Client: The target is a MaoC family dehydratase N-terminal domain-containing protein from Bacillales: MKIWKKYYCEVIRMIDKSLIGKISEPVYVEIEKGSIRKFARAIGDDNPVYHEESAARAKGYPSLLAPLTFPTTFRDVEPEWYTKIDKSKLLHGEQEYDYFRRFYAGERLKCIEKVVDVYEKEGKNGKLTFLVRDKEGYDETDQLVFKERQTLVIRG

The starting design is an 80-residue minibinder: EYIKVKIKLLYGNADLMKELLPGPPTKKSAEYVKFSLQQKIALSDDPSEARKTLKEVKKYIKQKKYKEAYDLVIDFFRSQ

Co-folded model of the target and the binder:
Amino acid sequence: MKIWKKYYCEVIRMIDKSLIGKISEPVYVEIEKGSIRKFARAIGDDNPVYHEESAARAKGYPSLLAPLTFPTTFRDVEPEWYTKIDKSKLLHGEQEYDYFRRFYAGERLKCIEKVVDVYEKEGKNGKLTFLVRDKEGYDETDQLVFKERQTLVIRG
Amino acid sequence: EYIKVKIKLLYGNADLMKELLPGPPTKKSAEYVKFSLQQKIALSDDPSEARKTLKEVKKYIKQKKYKEAYDLVIDFFRSQ
């Protein structure tokens, strides 16, 4: 008996305005101490609240604090069309974070990605397409915790 | 408590990084591409080459050799 995994083997889609308003399926992200430590080490931030639970608790946090840019590591929320973009033509651009509260190791967040805008500009070496996307994380009471707005720049 | 943070972070295609980064290499632009490299490390399964590059970038920035730091990061992303 063979079980075929359904997979979408699509040509990388043209990024255009028809994507505006698309919303991903929700994905649940477990906030883990090891992931926070690894990320903080990688970005060179030695603040003890990212590394030592006792230091975080001394500041009144329930566990390790997630760094402000930590949501950039949430790859599981990325929709299929995003993961098929030709990375050789892609630049990750500006990121904007709105925190309605901070979050900590031990939490579970429901994350959704939304396409907010698509626009084009003529760059020095041809057309550039800008894709603005939001990543939103909700707690288990469905309250918005954070919003990450990221602009992607694609050649063509 | 509400917090709003805007971060200019460009990483990916090296030619696009150069095209969209402002102005000639300065302390600010060198620090900016250093942060881009740190994000690449944070997202990499095998960040060893990026870490070696980061070590040298930090040395250049400490020496106020901002063009050299900037160029080294751009060269790293070009080799990717």

Where do they meet?

Consultant: The binder's first strand pairs with the target strand running from H92 to Y99. Its first helix covers target L91 and reaches R155, while its second lies against target F39, A42, I43 and T73. All structures and binding effects here are computed predictions, and experiments might show something different.

Client: Taking that design as the template, what does A42I do in the binder's second helix?

Consultant: It is predicted to weaken binding. The alanine rests against target F39, while the isoleucine variant cannot be placed reliably. A branched side chain may need more room than this spot offers.

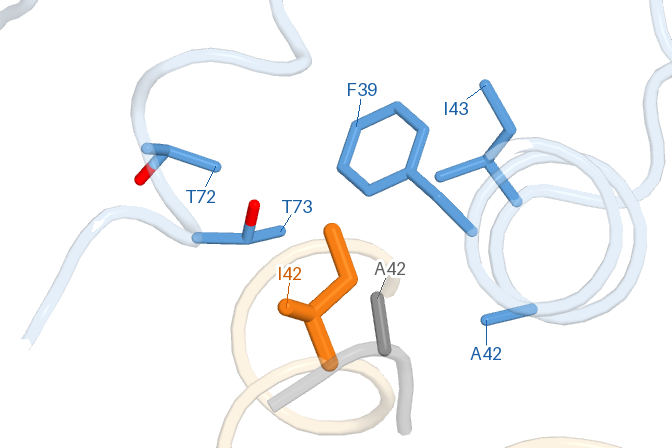
Binder A42I near target F39, I43 and T73, with the old side chain gray, the new one orange and target residues blue. In every panel, a dashed line is a polar contact in that particular model; a bond that most other predictions lack is treated as absent in the text.

Client: What about E19Q, in the first helix?

Consultant: Weaker binding is predicted. The glutamate forms a salt bridge with target R155 and hydrogen bonds to N125 and the K124 backbone. Glutamine leaves the binder's position uncertain. Since it is similar in size but neutral, the charge probably matters.

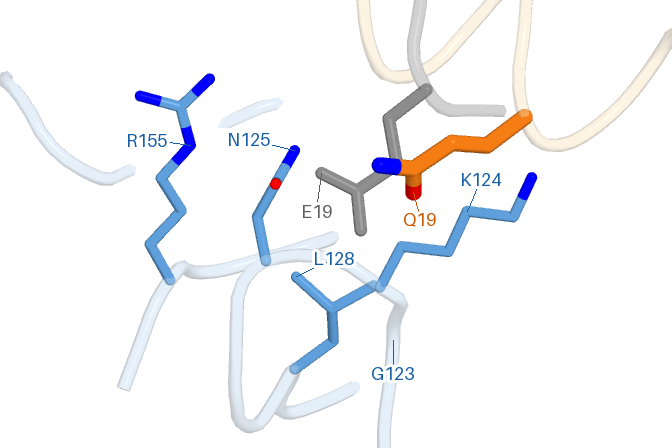
Binder E19Q beside target K124, N125 and R155.

Client: And G12W, in the loop after the first strand?

Consultant: This edit is predicted to weaken binding. Glycine only grazes target L90 and L91, and with tryptophan no dependable complex emerges. The turn may need glycine's flexibility or small size.

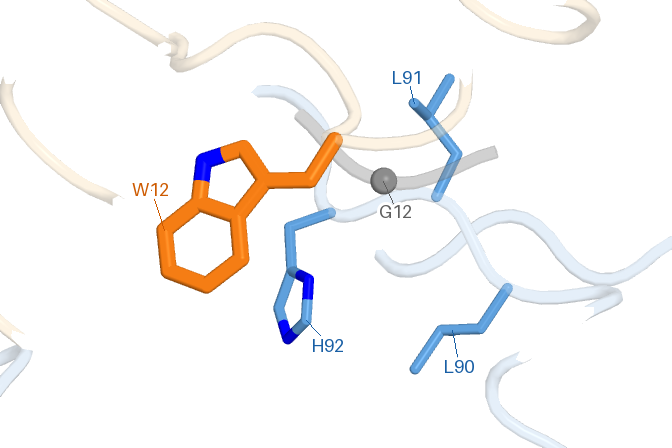
Binder G12W, overlaid on the template's pose, near target L90, L91 and H92.

Client: How does I41F fare in the second helix?

Consultant: Predicted binding is about the same, so the template stays. Phenylalanine leans on target A42 as isoleucine does, while packing slips between binder K4 and target E96, and binder L10 and target G93. The ring finds no new partner.

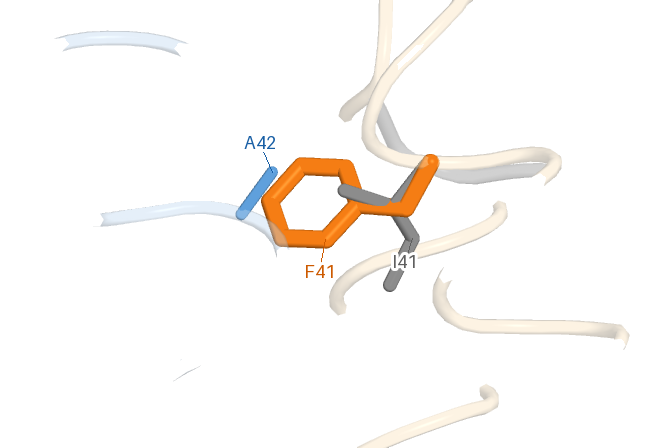
Binder I41F beside target A42.

Client: What happens with V5W, in the first strand?

Consultant: It is predicted to weaken binding greatly. Valine sits against target L68 while its backbone pairs with Y97. The variant has no trustworthy placement, perhaps because the bulky indole keeps the strands apart.

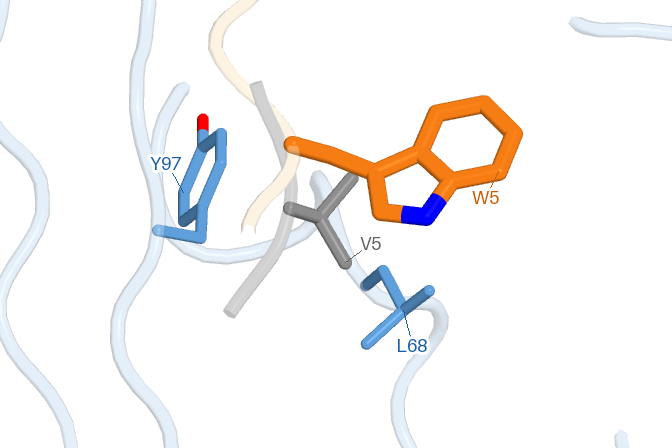
Binder V5W, overlaid on the template's pose, with target L68 and Y97.

Client: And Y2D, near the binder's N-terminus?

Consultant: The prediction is weaker binding. Tyrosine lies against target D98 and F100 and hydrogen bonds to D98. With aspartate the arrangement is uncertain; losing the ring and bringing a negative charge near D98 could both hurt.

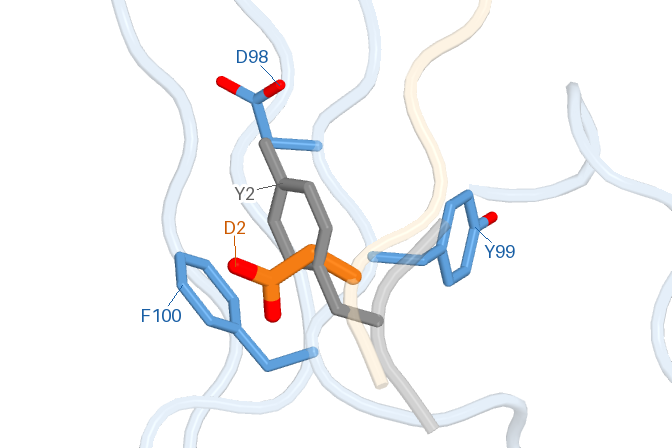
Binder Y2D with target D98, Y99 and F100.

Client: Back in the second helix, what about I41D?

Consultant: It leaves predicted binding essentially unchanged and is not kept. Aspartate gives up most of the contact with target A42. With both a ring and an acid tolerated, this side chain seems to contribute little.

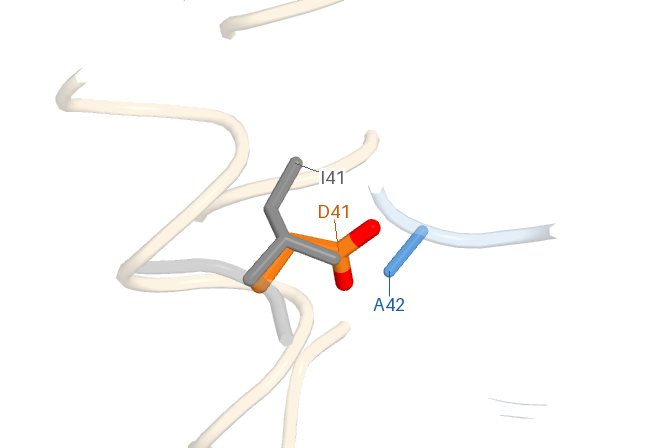
Binder I41D beside target A42.

Client: What does Q39H do in that helix?

Consultant: It is predicted to strengthen binding greatly, and this variant becomes the template. Glutamine only brushes target F39, I43 and T72, whereas histidine nestles against F39 and I43 and hydrogen bonds to T69. A flat ring with polar nitrogens plausibly suits this mixed surface. Elsewhere, binder L9 meets target Q95 and the binder's L43 backbone bonds to target R75, though binder L20 loses target V153.

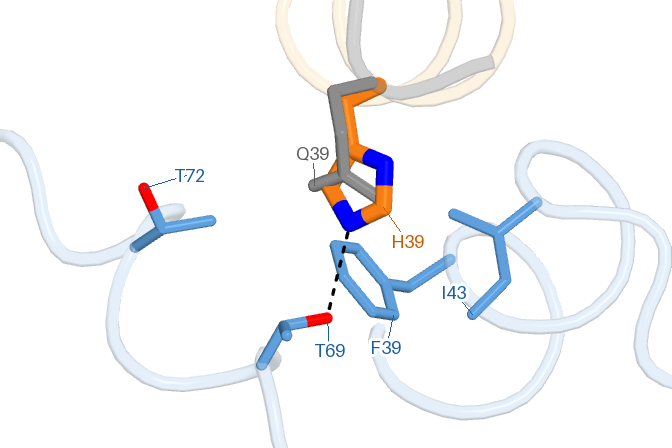
Binder Q39H among target F39, I43, T69 and T72.

Client: And S44Y, in the loop just beyond?

Consultant: Binding is predicted to weaken sharply. Serine skims target R75, and tyrosine skims target K38 instead, while binder I7 gains contact with target T69. These small changes do not explain so large a loss.

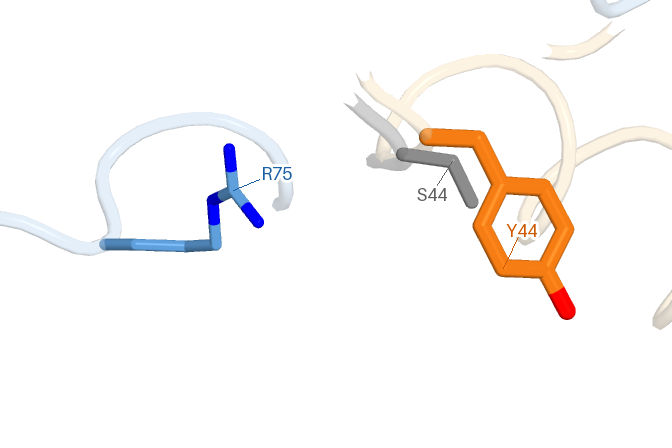
Binder S44Y near target R75.

Client: What about L20S, in the first helix?

Consultant: That is predicted to weaken binding. Leucine covers target L91, which serine hardly reaches, and binder E19 loses its hydrogen bond to the target's K124 backbone. A small polar group probably leaves this hydrophobic surface poorly covered.

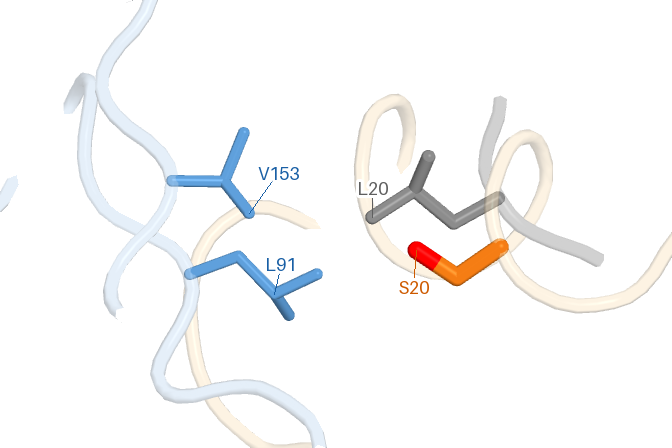
Binder L20S with target L91 and V153.

Client: And L20F at the same position?

Consultant: Stronger binding is predicted, so the edit joins Q39H in the template. Phenylalanine keeps target L91 and also reaches L128, F130 and V153. Binder Y11 gains an extra hydrogen bond from its backbone to target H92. Together, serine, leucine and phenylalanine suggest that this hydrophobic patch rewards fuller coverage.

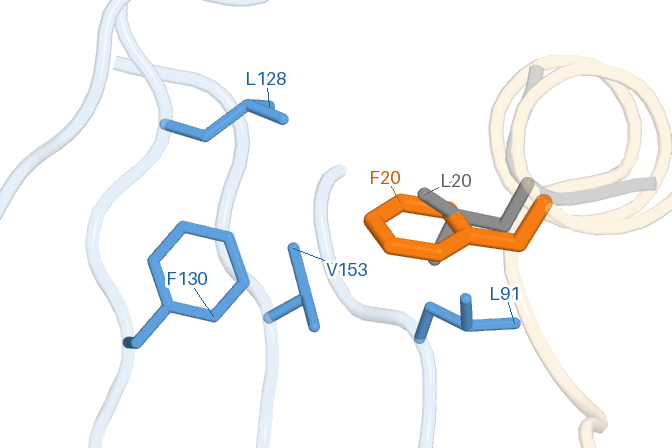
Binder L20F among target L91, L128, F130 and V153.

Client: How does V5L compare?

Consultant: No real change in binding is predicted, and valine stays. Leucine retains target L68 and the backbone pairing, and adds side-chain contact with target Y97. However, binder I7 trades target Y97 for Q95, binder Y11 loses its extra bond and binder I41 loses its packing. Gains and losses may cancel.

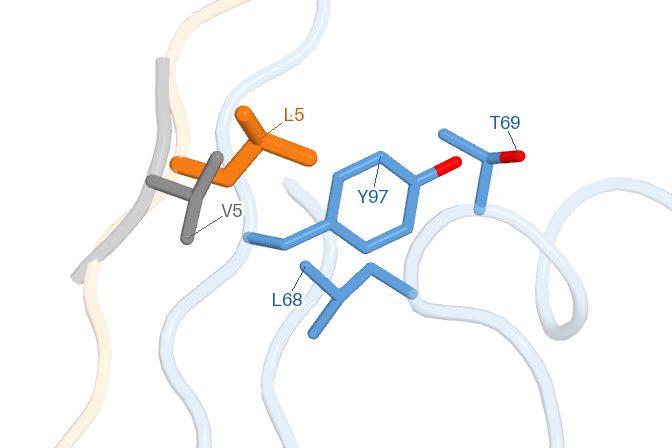
Binder V5L with target L68, T69 and Y97.

Client: What does A42Y do on the binder?

Consultant: It is predicted to weaken binding severely. Alanine meets only target F39, while tyrosine also reaches target A42, I43, T72 and T73. But the binder shifts, and despite other new contacts, its Y11 and N13 lose hydrogen bonds to target H92 and S88, respectively. As with isoleucine, bulk seems to be the problem: more local contact can cost alignment elsewhere.

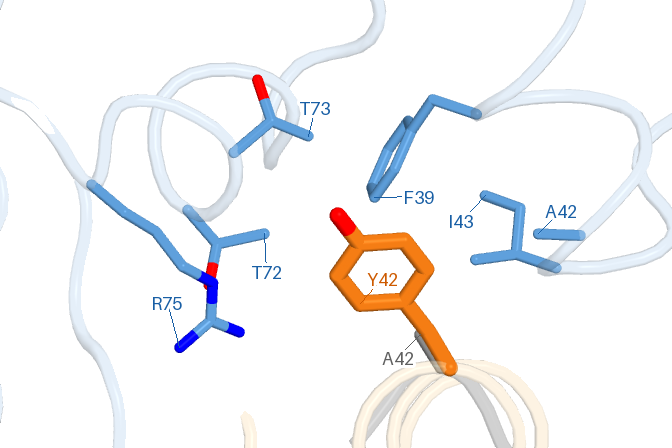
Binder A42Y, with the old binder overlaid on the new pose, near target F39, A42, I43, T72 and T73.

Client: And its neighbor, L43N?

Consultant: Predicted binding weakens. Leucine lies across target T72 and T73; asparagine keeps T73 and hydrogen bonds to T72. That bond may not repay the lost nonpolar contact and the cost of stripping water from an amide.

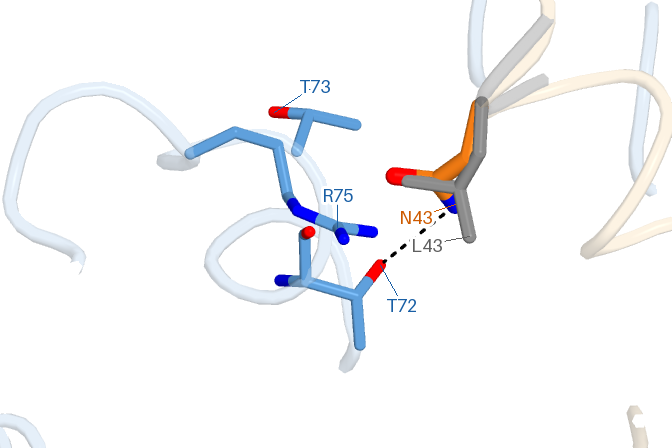
Binder L43N beside target T72, T73 and R75.

Client: What about K4E, in the first strand?

Consultant: The reversal is predicted to weaken binding. Lysine forms salt bridges with target E96 and D98. Glutamate loses both and sits close to D98, so attraction probably gives way to repulsion.

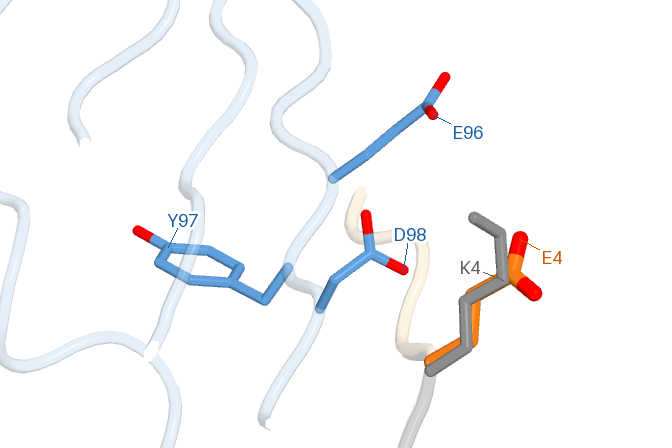
Binder K4E opposite target E96, Y97 and D98.

Client: And Y11F, further along that strand?

Consultant: Binding is predicted to weaken. Phenylalanine keeps the packing and backbone pairing with target H92 but loses the extra backbone hydrogen bond, while binder N13 gains packing with target S88. V5L loses the same bond without a net penalty, so the contacts do not clearly explain the preference for tyrosine's hydroxyl.

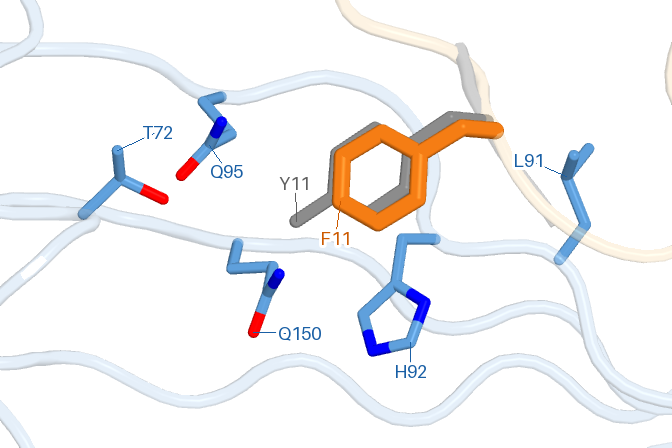
Binder Y11F near target H92, Q95 and Q150.

Client: What does Y32I do in the second helix?

Consultant: It is predicted to strengthen binding and enters the template. Neither side chain makes lasting contact with the target. Binder H39 gains packing against target T69, and binder Y11 loses its extra bond to target H92. An indirect effect on how the helix sits is possible, but the cause is unclear.

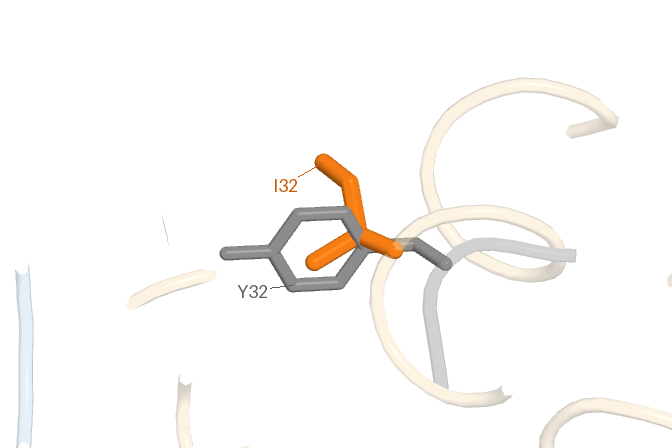
Binder Y32I, with no target residue close enough to be drawn.

Client: Which variant is best overall?

Consultant: The one carrying L20F, Y32I and Q39H, which has a confidently modelled interface and is predicted to bind far more strongly than the starting design: EYIKVKIKLLYGNADLMKEFLPGPPTKKSAEIVKFSLQHKIALSDDPSEARKTLKEVKKYIKQKKYKEAYDLVIDFFRSQ

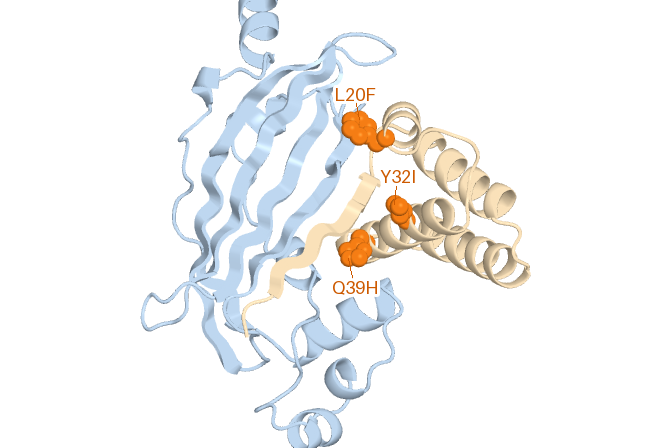
The final complex, with the target pale blue, the binder pale orange and the side chains changed by L20F, Y32I and Q39H as orange spheres.

Client: So what does this target want from a binder?

Consultant: The predictions favor a strand that pairs with the target through the backbones of binder I3, V5, I7 and Y11. Along that stretch, they prefer tyrosine at positions 2 and 11, a positive charge at 4 facing target E96 and D98, and valine or leucine at 5.

In the first helix, they favor an acid at 19 for target R155 and phenylalanine at 20 for the hydrophobic patch around target L91. In the second, they favor histidine at 39 against target F39, I43 and T69, a small alanine at 42, and leucine at 43 over target T72 and T73. Isoleucine at 32 seems to help indirectly, and position 41 is tolerant.

They argue against tryptophan at binder positions 5 and 12, bulk at 42, tyrosine at 44, acids at 2 and 4, and small polar side chains at 20 and 43.